The target was a bacterial PTS EIIA type-2 domain-containing protein.

Target sequence: MQLSHYMTPESIVVPLKATTKLEVLEELVTELSKRTGIANPKSLLHAIEEREACSSTFLPMGVAVPHARVPEVSDITMIAGIAPEGIMDAGDPSSLTAHVFCLFFSSTEEKEFGKHLKLLARIAAVFSDPDFVAKISHMTKPDQIFSAIQKRERQIEKE

Starting nanobody, with both chains numbered sequentially: QVQLQESGGGLVQPGGSLRLSCAASGSTFSIALMGWYRQAPGKQRELVAAILTTGAADYADSVKGRFTISRDNAKNTVYLQMNSLKPEDTAVYYCTAIDARSTEQYWGQGTQVTVSS

Predicted complex (target, then binder):
């Protein structure tokens, strides 16, 4: 599985206008809904918020992976966002900061749930290098960010 | 290769608790995710819970609030604390692990959990 399979340059929001975790989730869900034609962004946002409340998806290396299973999608549907200044998980004891957000929805069907776990594992690997996270956090062009992710995935596969 | 060894299954009364353990051995350096699936007789295998090395966890809706997944990275071991068990939780529970680089998924042999009076 490759992370870049679920992305295009058009699915990368850079820079995020949001300054808080809740604002980031709203900004990304709104943009995802707009680009995909999914009619009910409030339902999607509620699903993400409920999932995040159970266990934060902020990771120590500067990436967050807000995600939820929803009936509105038939396959993984993803949007990414870059916050150059970082967004703190203020309500969580860890108080981690994320600069890269990989927000996705996956199907509620059991067969598609296996893709969900593989994607989580892959995102964690791609963004495991803080130097890579810092590098893409300062990029301003979606095409450049997308190409950097593709290159990082090729490097991981060879390592 | 990664080998997964489950333990902790058994027979328990409704409302009871069990704790499952799964130790990973072999080439574990790039294992990014561990978790639990279950399969009841005549049903498809379903996810119960999964956890990243960072502690970020996912749960199936049917077990939220009752089950807790945790891991000890030093021991390459994942745990599933199962509380308030119901007869519908009866299944073979399989440990799984995902290599983040190849996305290859490994499976244990399973441990039986039976919730019955």
């Amino acid at each position: 599985m490759q992370l870049s399979h679920y992305m295009t340059p058009e699915s990368i929001v850079v820079p995020l206008k949001a300054t808080t975790k809740l604002e980031v989730l709203e900004e990304l869900v709104t943009e995802l809904s707009k680009r995909t034609g999914i009619a009910n962004p409030k339902s999607l946002l509620h699903a993400i918020e409920e999932r995040e409340a159970c266990s934060s998806t902020f990771l120590p290396m500067g990436v967050a992976v807000p995600h939820a299973r929803v009936p509105e999608v038939s396959d993984i549907t993803m949007i990414a966002g870059i916050a150059p200044e970082g967004i703190m998980d203020a309500g969580d004891p860890s108080s981690l900061t994320a600069h890269v957000f990989c927000l996705f929805f996956s199907s509620t069907e059991e067969k598609e749930f296996g893709k969900h776990l593989k994607l989580l594992a892959r995102i964690a690997a791609v963004f495991s290098d803080p130097d890579f996270v810092a590098k893409i956090s300062h990029m301003t062009k979606p095409d450049q960010i997308f190409s950097a992710i593709q290159k990082r995935e090729r490097q991981i596969e060879k390592e | 290769q990664v080998q997964l060894q489950e333990s902790g299954g058994g027979l328990v009364q409704p409302g009871g608790s069990l704790r499952l353990s799964c130790a990973a051995s072999g080439s574990t350096f790039s294992i990014a995710l561990m978790g639990w699936y279950r399969q009841a007789p005549g049903k498809q295998r379903e996810l119960v819970a999964a956890i990243l090395t960072t502690g970020a966890a996912d749960y199936a809706d049917s077990v939220k609030g009752r089950f807790t997944i945790s891991r000890d990275n030093a021991k390459n071991t994942v745990y599933l604390q199962m509380n308030s068990l119901k007869p519908e939780d009866t299944a073979v529970y399989y440990c799984t692990a995902i290599d983040a680089r190849s996305t290859e998924q490994y499976w244990g042999q399973g441990t039986q959990v039976t919730v019955s009076s």

Every contact and outcome below reflects how a structure prediction model saw the interface, and none was measured in a lab.

Round 1 made the mutations A57->P in the nanobody's CDR2 and R101->S in its CDR3, and predicted affinity increased. Proline kept the backbone hydrogen bonds to target R51 and S55 and added packing against S55. Serine gave up arginine's contact with target E159 but still hydrogen bonded to target R122 and I156. Elsewhere, binder Y37 gained contact with target F113, and binder L52 with target L120. The extra hydrophobic packing may have helped, though neither mutation could be credited alone. This variant became the template, the design on which further mutations were made.

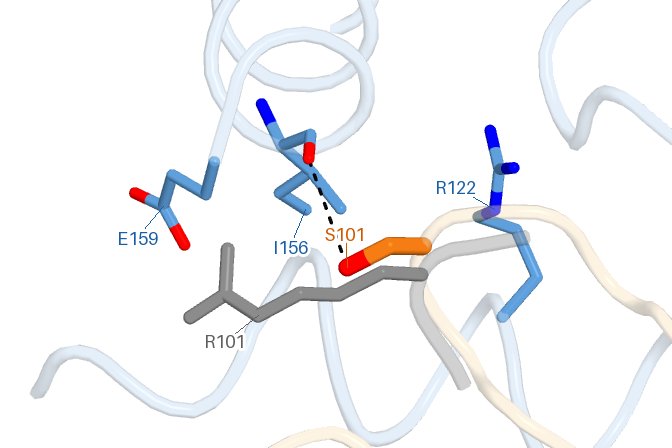
Binder R101->S beside target R122, I156 and E159, with the old side chain gray, the new one orange and target residues blue. Only one of the repeated predictions is pictured each time, with dashes for its possible hydrogen bonds; some don't hold up in repeat predictions, and the text doesn't count them.

Round 2 combined G55->R in CDR2 with I98->T in CDR3, and computed binding went down sharply. Where glycine had only grazed target L59, arginine formed a salt bridge with target D92 and hydrogen bonds to target S56 and F58. Threonine stayed against target K118 and A121 but lost isoleucine's contact with target L117. A smaller, polar residue on that hydrophobic surface may have cost more than arginine gained, or the loop may have needed glycine's flexibility. Neither mutation was kept.

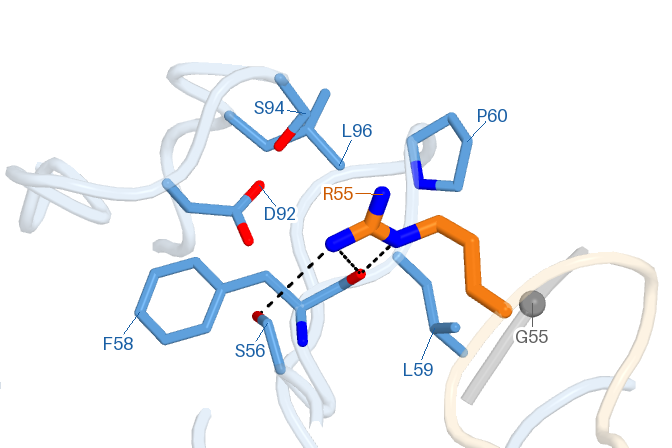
Binder G55->R among target S56, F58, L59, P60, D92 and L96.

With D58->L and S101->W, round 3 ranked far worse than the template. Binder D58 had made a salt bridge to target R51 and a hydrogen bond to target H67. Leucine's side chain could supply neither and hardly reached those residues. Tryptophan at 101 still lay against target I156 but lost the hydrogen bond to its backbone. Both mutations removed polar interactions, a plausible reason for the drop, and both were discarded.

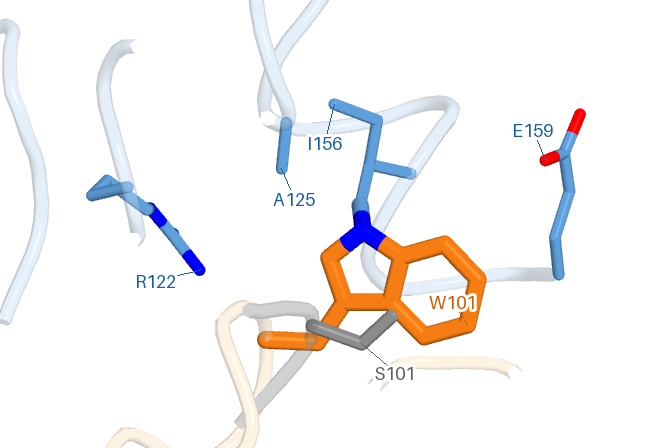
Binder S101->W next to target R122, A125, I156 and E159.

Round 4 placed L52->Y and G55->T in CDR2, leaving the nanobody much less likely to bind, by the model. Binder L52 had nestled among target L59, L120 and A124, with binder G55 at the edge of target L59. The variant could not be placed reliably on the target, so there were no new contacts to interpret. Crowding of a leucine-sized site by tyrosine was only one possibility. The template stayed as it was.

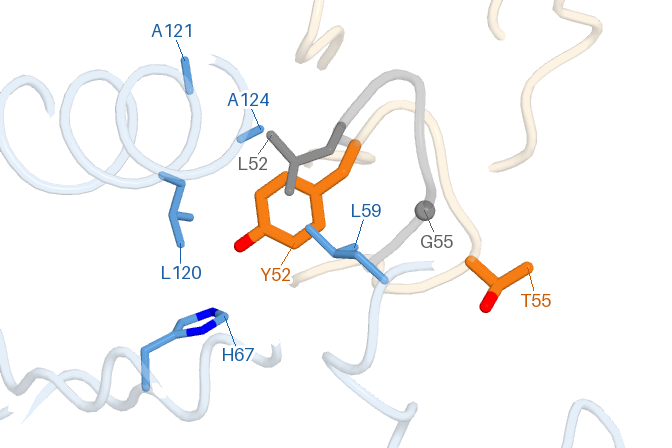
Binder L52->Y and G55->T with target L59, H67, L120, A121 and A124.

In round 5, D58->H and S101->N produced a large decrease in predicted affinity. Histidine removed the negative charge that had paired with target R51, while asparagine replaced the serine that had bonded to the backbone of target I156. The model settled on no dependable binding arrangement, so the lost charge remained a suspected cause. The pair was dropped.

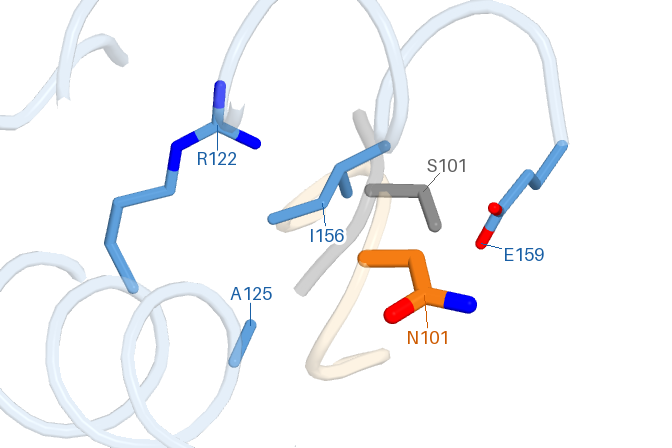
Binder S101->N near target R122, A125, I156 and E159.

Round 6 tried D58->Q with S102->D, a pair expected to reduce affinity greatly. Glutamine preserved a hydrogen bond to target H67 and touched target L120, but its neutral amide could not form the salt bridge with target R51. Neighboring binder P57 also lost its backbone bond to target S55. At 102, where serine had had no lasting partner, aspartate merely brushed target R122. Hydrogen bonding at 58 seemed a poor substitute for charge, and the template was retained.

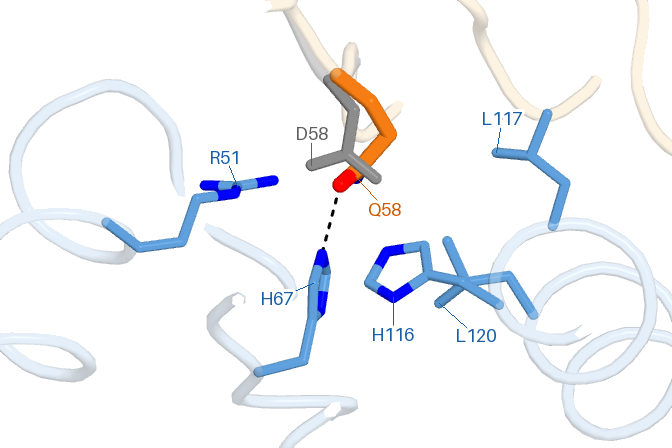
Binder D58->Q facing target R51, H67, H116, L117 and L120.

Round 7 brought L33->F in CDR1 together with S101->T, and computed binding fell steeply. Phenylalanine kept leucine's contact with target L117 and extended to target A121, while binder Y37 lost target F113. Threonine, despite having a hydroxyl like serine, did not keep the hydrogen bond to the backbone of target I156. Either that loss or a ring too bulky for its place against the helix could have been responsible. Neither mutation went forward.

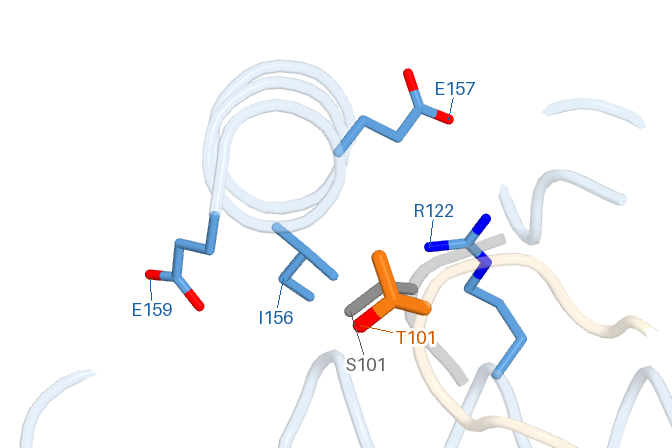
Binder S101->T alongside target R122, I156, E157 and E159.

The round 8 variant, carrying D58->E and S102->L, ranked much worse. Glutamate kept the salt bridge to target R51, hydrogen bonded to target H67 and H116, and reached target L117 and L120. Leucine gave the previously idle position 102 contacts with target M1, K118 and R122. These gains did not explain the result. However, binder P57 lost its bond to target S55, and binder Y37 and I98 lost target F113 and L117, respectively. The longer side chains may have disturbed the surrounding fit, and they were not adopted.

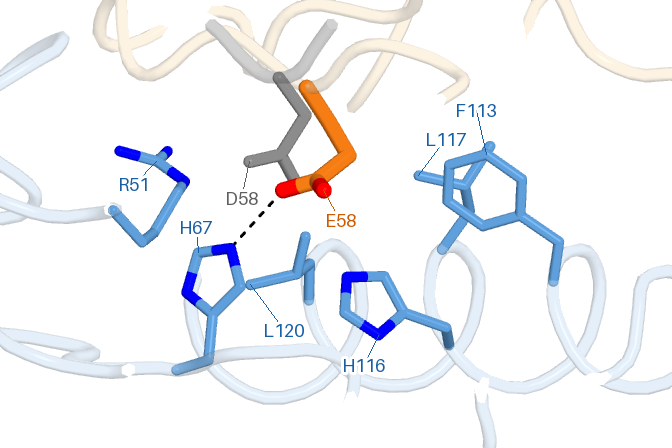
Binder D58->E with target R51, H67, F113, H116, L117 and L120.

Round 9 introduced A56->F and S101->D, and predicted affinity was essentially unchanged. Alanine had made only glancing contacts, whereas phenylalanine packed against target T57, L59, V65, H67 and L120. Aspartate at 101 lost the hydrogen bond to target I156 and put a negative charge near target E159. Better packing in one loop may have offset repulsion in the other, although the pair could not show this. The template stood.

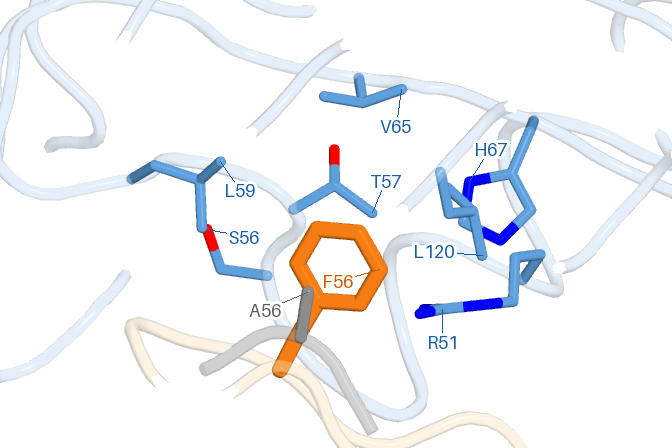
Binder A56->F among target T57, L59, V65, H67 and L120.

In round 10, S101->D was paired with T103->I, and computed binding went down. Isoleucine covered the same target residues as threonine, M1, K118 and R122, but lacked the hydroxyl for bonding to the backbone of M1. Aspartate again failed to bond to the backbone of target I156. CDR3 thus kept its packing while losing hydrogen bonds, which probably accounted for the decline. Both mutations were set aside.

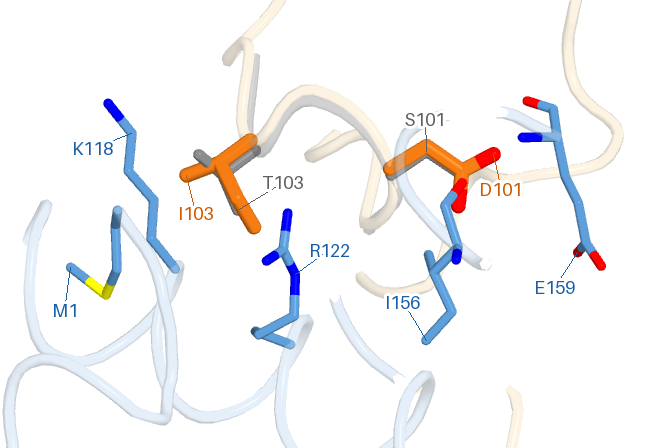
Binder T103->I and S101->D beside target M1, K118, R122, I156 and E159.

Round 11 tested P57->H and Q105->W, which the model judged far less likely to bind. Tryptophan spread over target G114, L117 and K118, where glutamine had only skimmed K118. Histidine held the backbone bond to target R51 but lost both the bond and the packing with target S55. Binder L52 and T54 also came away from target L59 and M61, respectively. The added CDR3 surface apparently did not make up for a less well seated CDR2, and the template was unchanged.

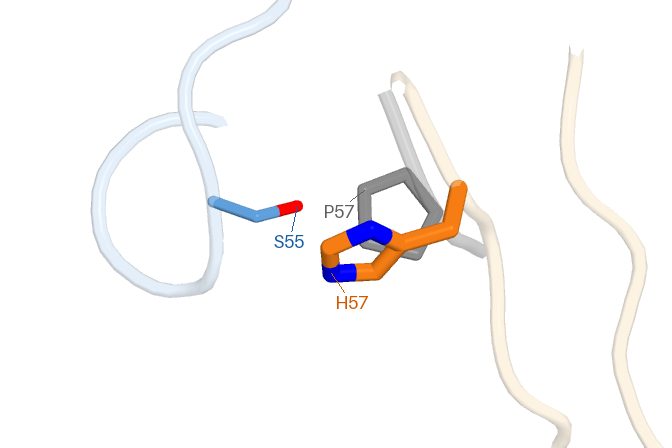
Binder P57->H next to target S55.

With S101->R and S102->T, round 12 ranked about level with the template. Arginine retained the backbone bond to target R122 and lay along target I156, E157 and E159, but formed no salt bridge and lost serine's hydrogen bond to I156. Threonine at 102 added only a faint contact with target M1. This looked like an even trade of a hydrogen bond for packing, and the pair was not carried forward.

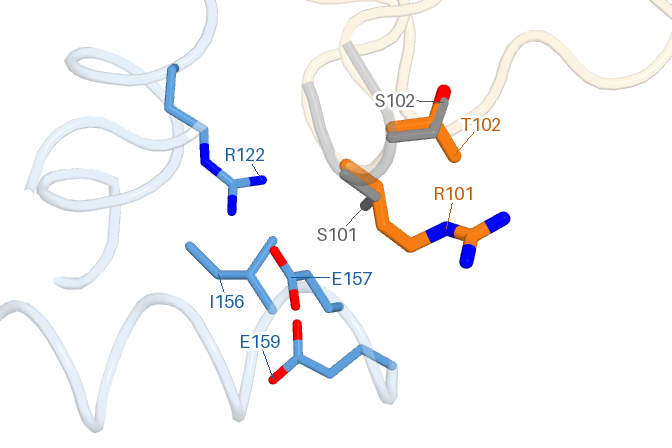
Binder S101->R and S102->T near target R122, I156, E157 and E159.

Round 13 made P57->A and A100->G, which together were expected to enhance affinity. Alanine, the starting residue at 57, gave up proline's packing on target S55 but kept the backbone bonds to target R51 and S55. Glycine at 100 made the same backbone bond to target R122 as before. Binder T54 gained target P60, while binder L52 lost target A124. These small shifts offered no clear explanation, though glycine may have let CDR3 bend with less strain. This variant became the new template.

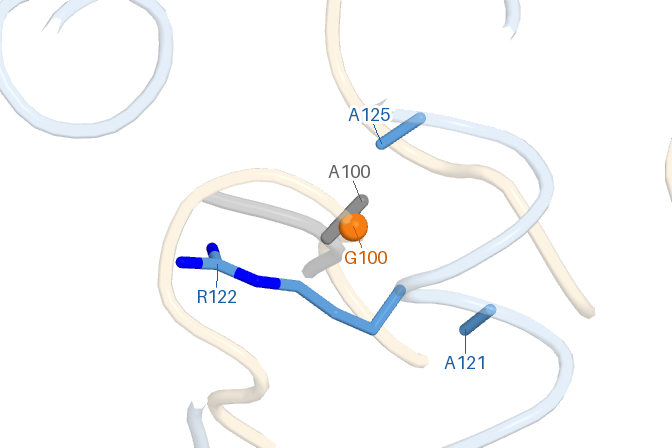
Binder A100->G beside target A121, R122 and A125.

Computed binding held about steady in round 14, which carried T54->Y and G100->M. Tyrosine stayed on target L59 and M61 and exchanged target P60 for A124. Methionine packed against target A125 but lost glycine's backbone bond to target R122, and binder T103 lost its bond to target M1 and its contact with target K118. The new packing may have roughly balanced those losses. The round 13 template remained.

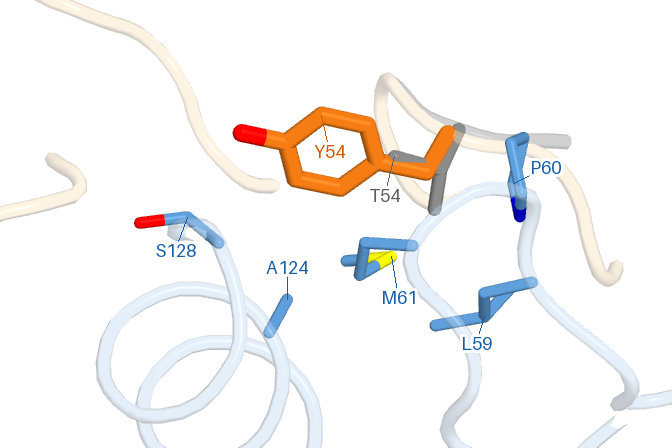
Binder T54->Y with target L59, P60, M61, A124 and S128.

Round 15 combined L33->Y with A56->V, and predicted affinity decreased greatly. Both side chains touched more of the target: tyrosine added target L120 and A121 to L117, and valine added target L59 to T57. Meanwhile, binder L52 lost target L120, and binder G100 lost its bond to target R122. As in round 7, an aromatic ring at 33 coincided with a neighbor losing its packing, which suggested crowding without isolating the cause. The pair was rejected.

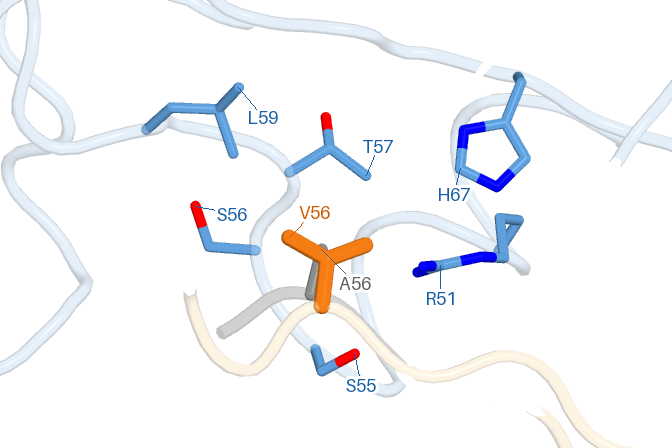
Binder A56->V among target R51, S55, S56, T57, L59 and H67.

In round 16, T54->V and S101->R gave a design that ranked better. Valine, similar in size to threonine but wholly nonpolar, let go of target P60 and stayed on the hydrophobic target residues L59 and M61. Arginine lost serine's hydrogen bond to target I156 but kept the backbone bond to target R122, and this time it formed a salt bridge with target E159. Binder G100 lost its own bond to R122. Arginine had made no such bridge in the starting design or in round 12, so any benefit probably depended on its surroundings. Both mutations were kept.

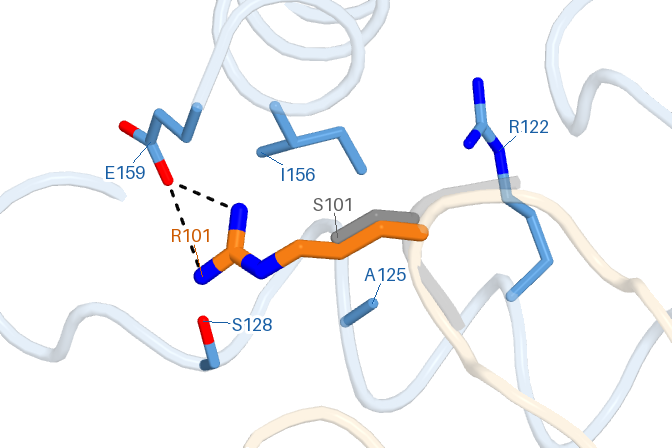
Binder S101->R facing target R122, A125, S128, I156 and E159.

The round 16 design was the best overall and ranked far better than the start. Because positions 57 and 101 had returned to their original residues, it differed from the start only by T54->V and A100->G.

Final nanobody: QVQLQESGGGLVQPGGSLRLSCAASGSTFSIALMGWYRQAPGKQRELVAAILTVGAADYADSVKGRFTISRDNAKNTVYLQMNSLKPEDTAVYYCTAIDGRSTEQYWGQGTQVTVSS

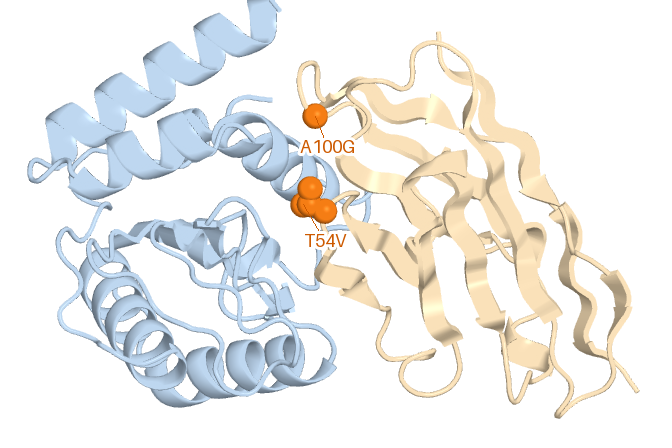
The whole final complex, with the target pale blue, the binder pale orange and side chains that differ from the start as orange spheres.

The predictions favored a binder that covered the target's hydrophobic surface with closely fitting side chains and secured it with polar bonds. Binder A32, L33, Y37, A50 and I98 covered the patch formed by target F113, L117, K118 and A121, while aliphatic binder L52 and V54 met target L59, M61 and L120. In CDR2, the preferred anchors were the backbone of A57, bonded to target R51 and S55, and the short, acidic D58, paired with target R51 and H67. In CDR3, the model favored glycine at 100, arginine at 101 where it could bridge to target E159, and threonine at 103 for its hydrogen bond to target M1.

The predictions argued against replacing binder D58, even with glutamate, and against aromatic rings at 33 or 52, threonine at 98 and isoleucine at 103. Each of these was tested alongside a second mutation, so the individual warnings remained inferences. Larger side chains often added contacts without improving predicted affinity, especially when existing bonds and packing were lost in exchange.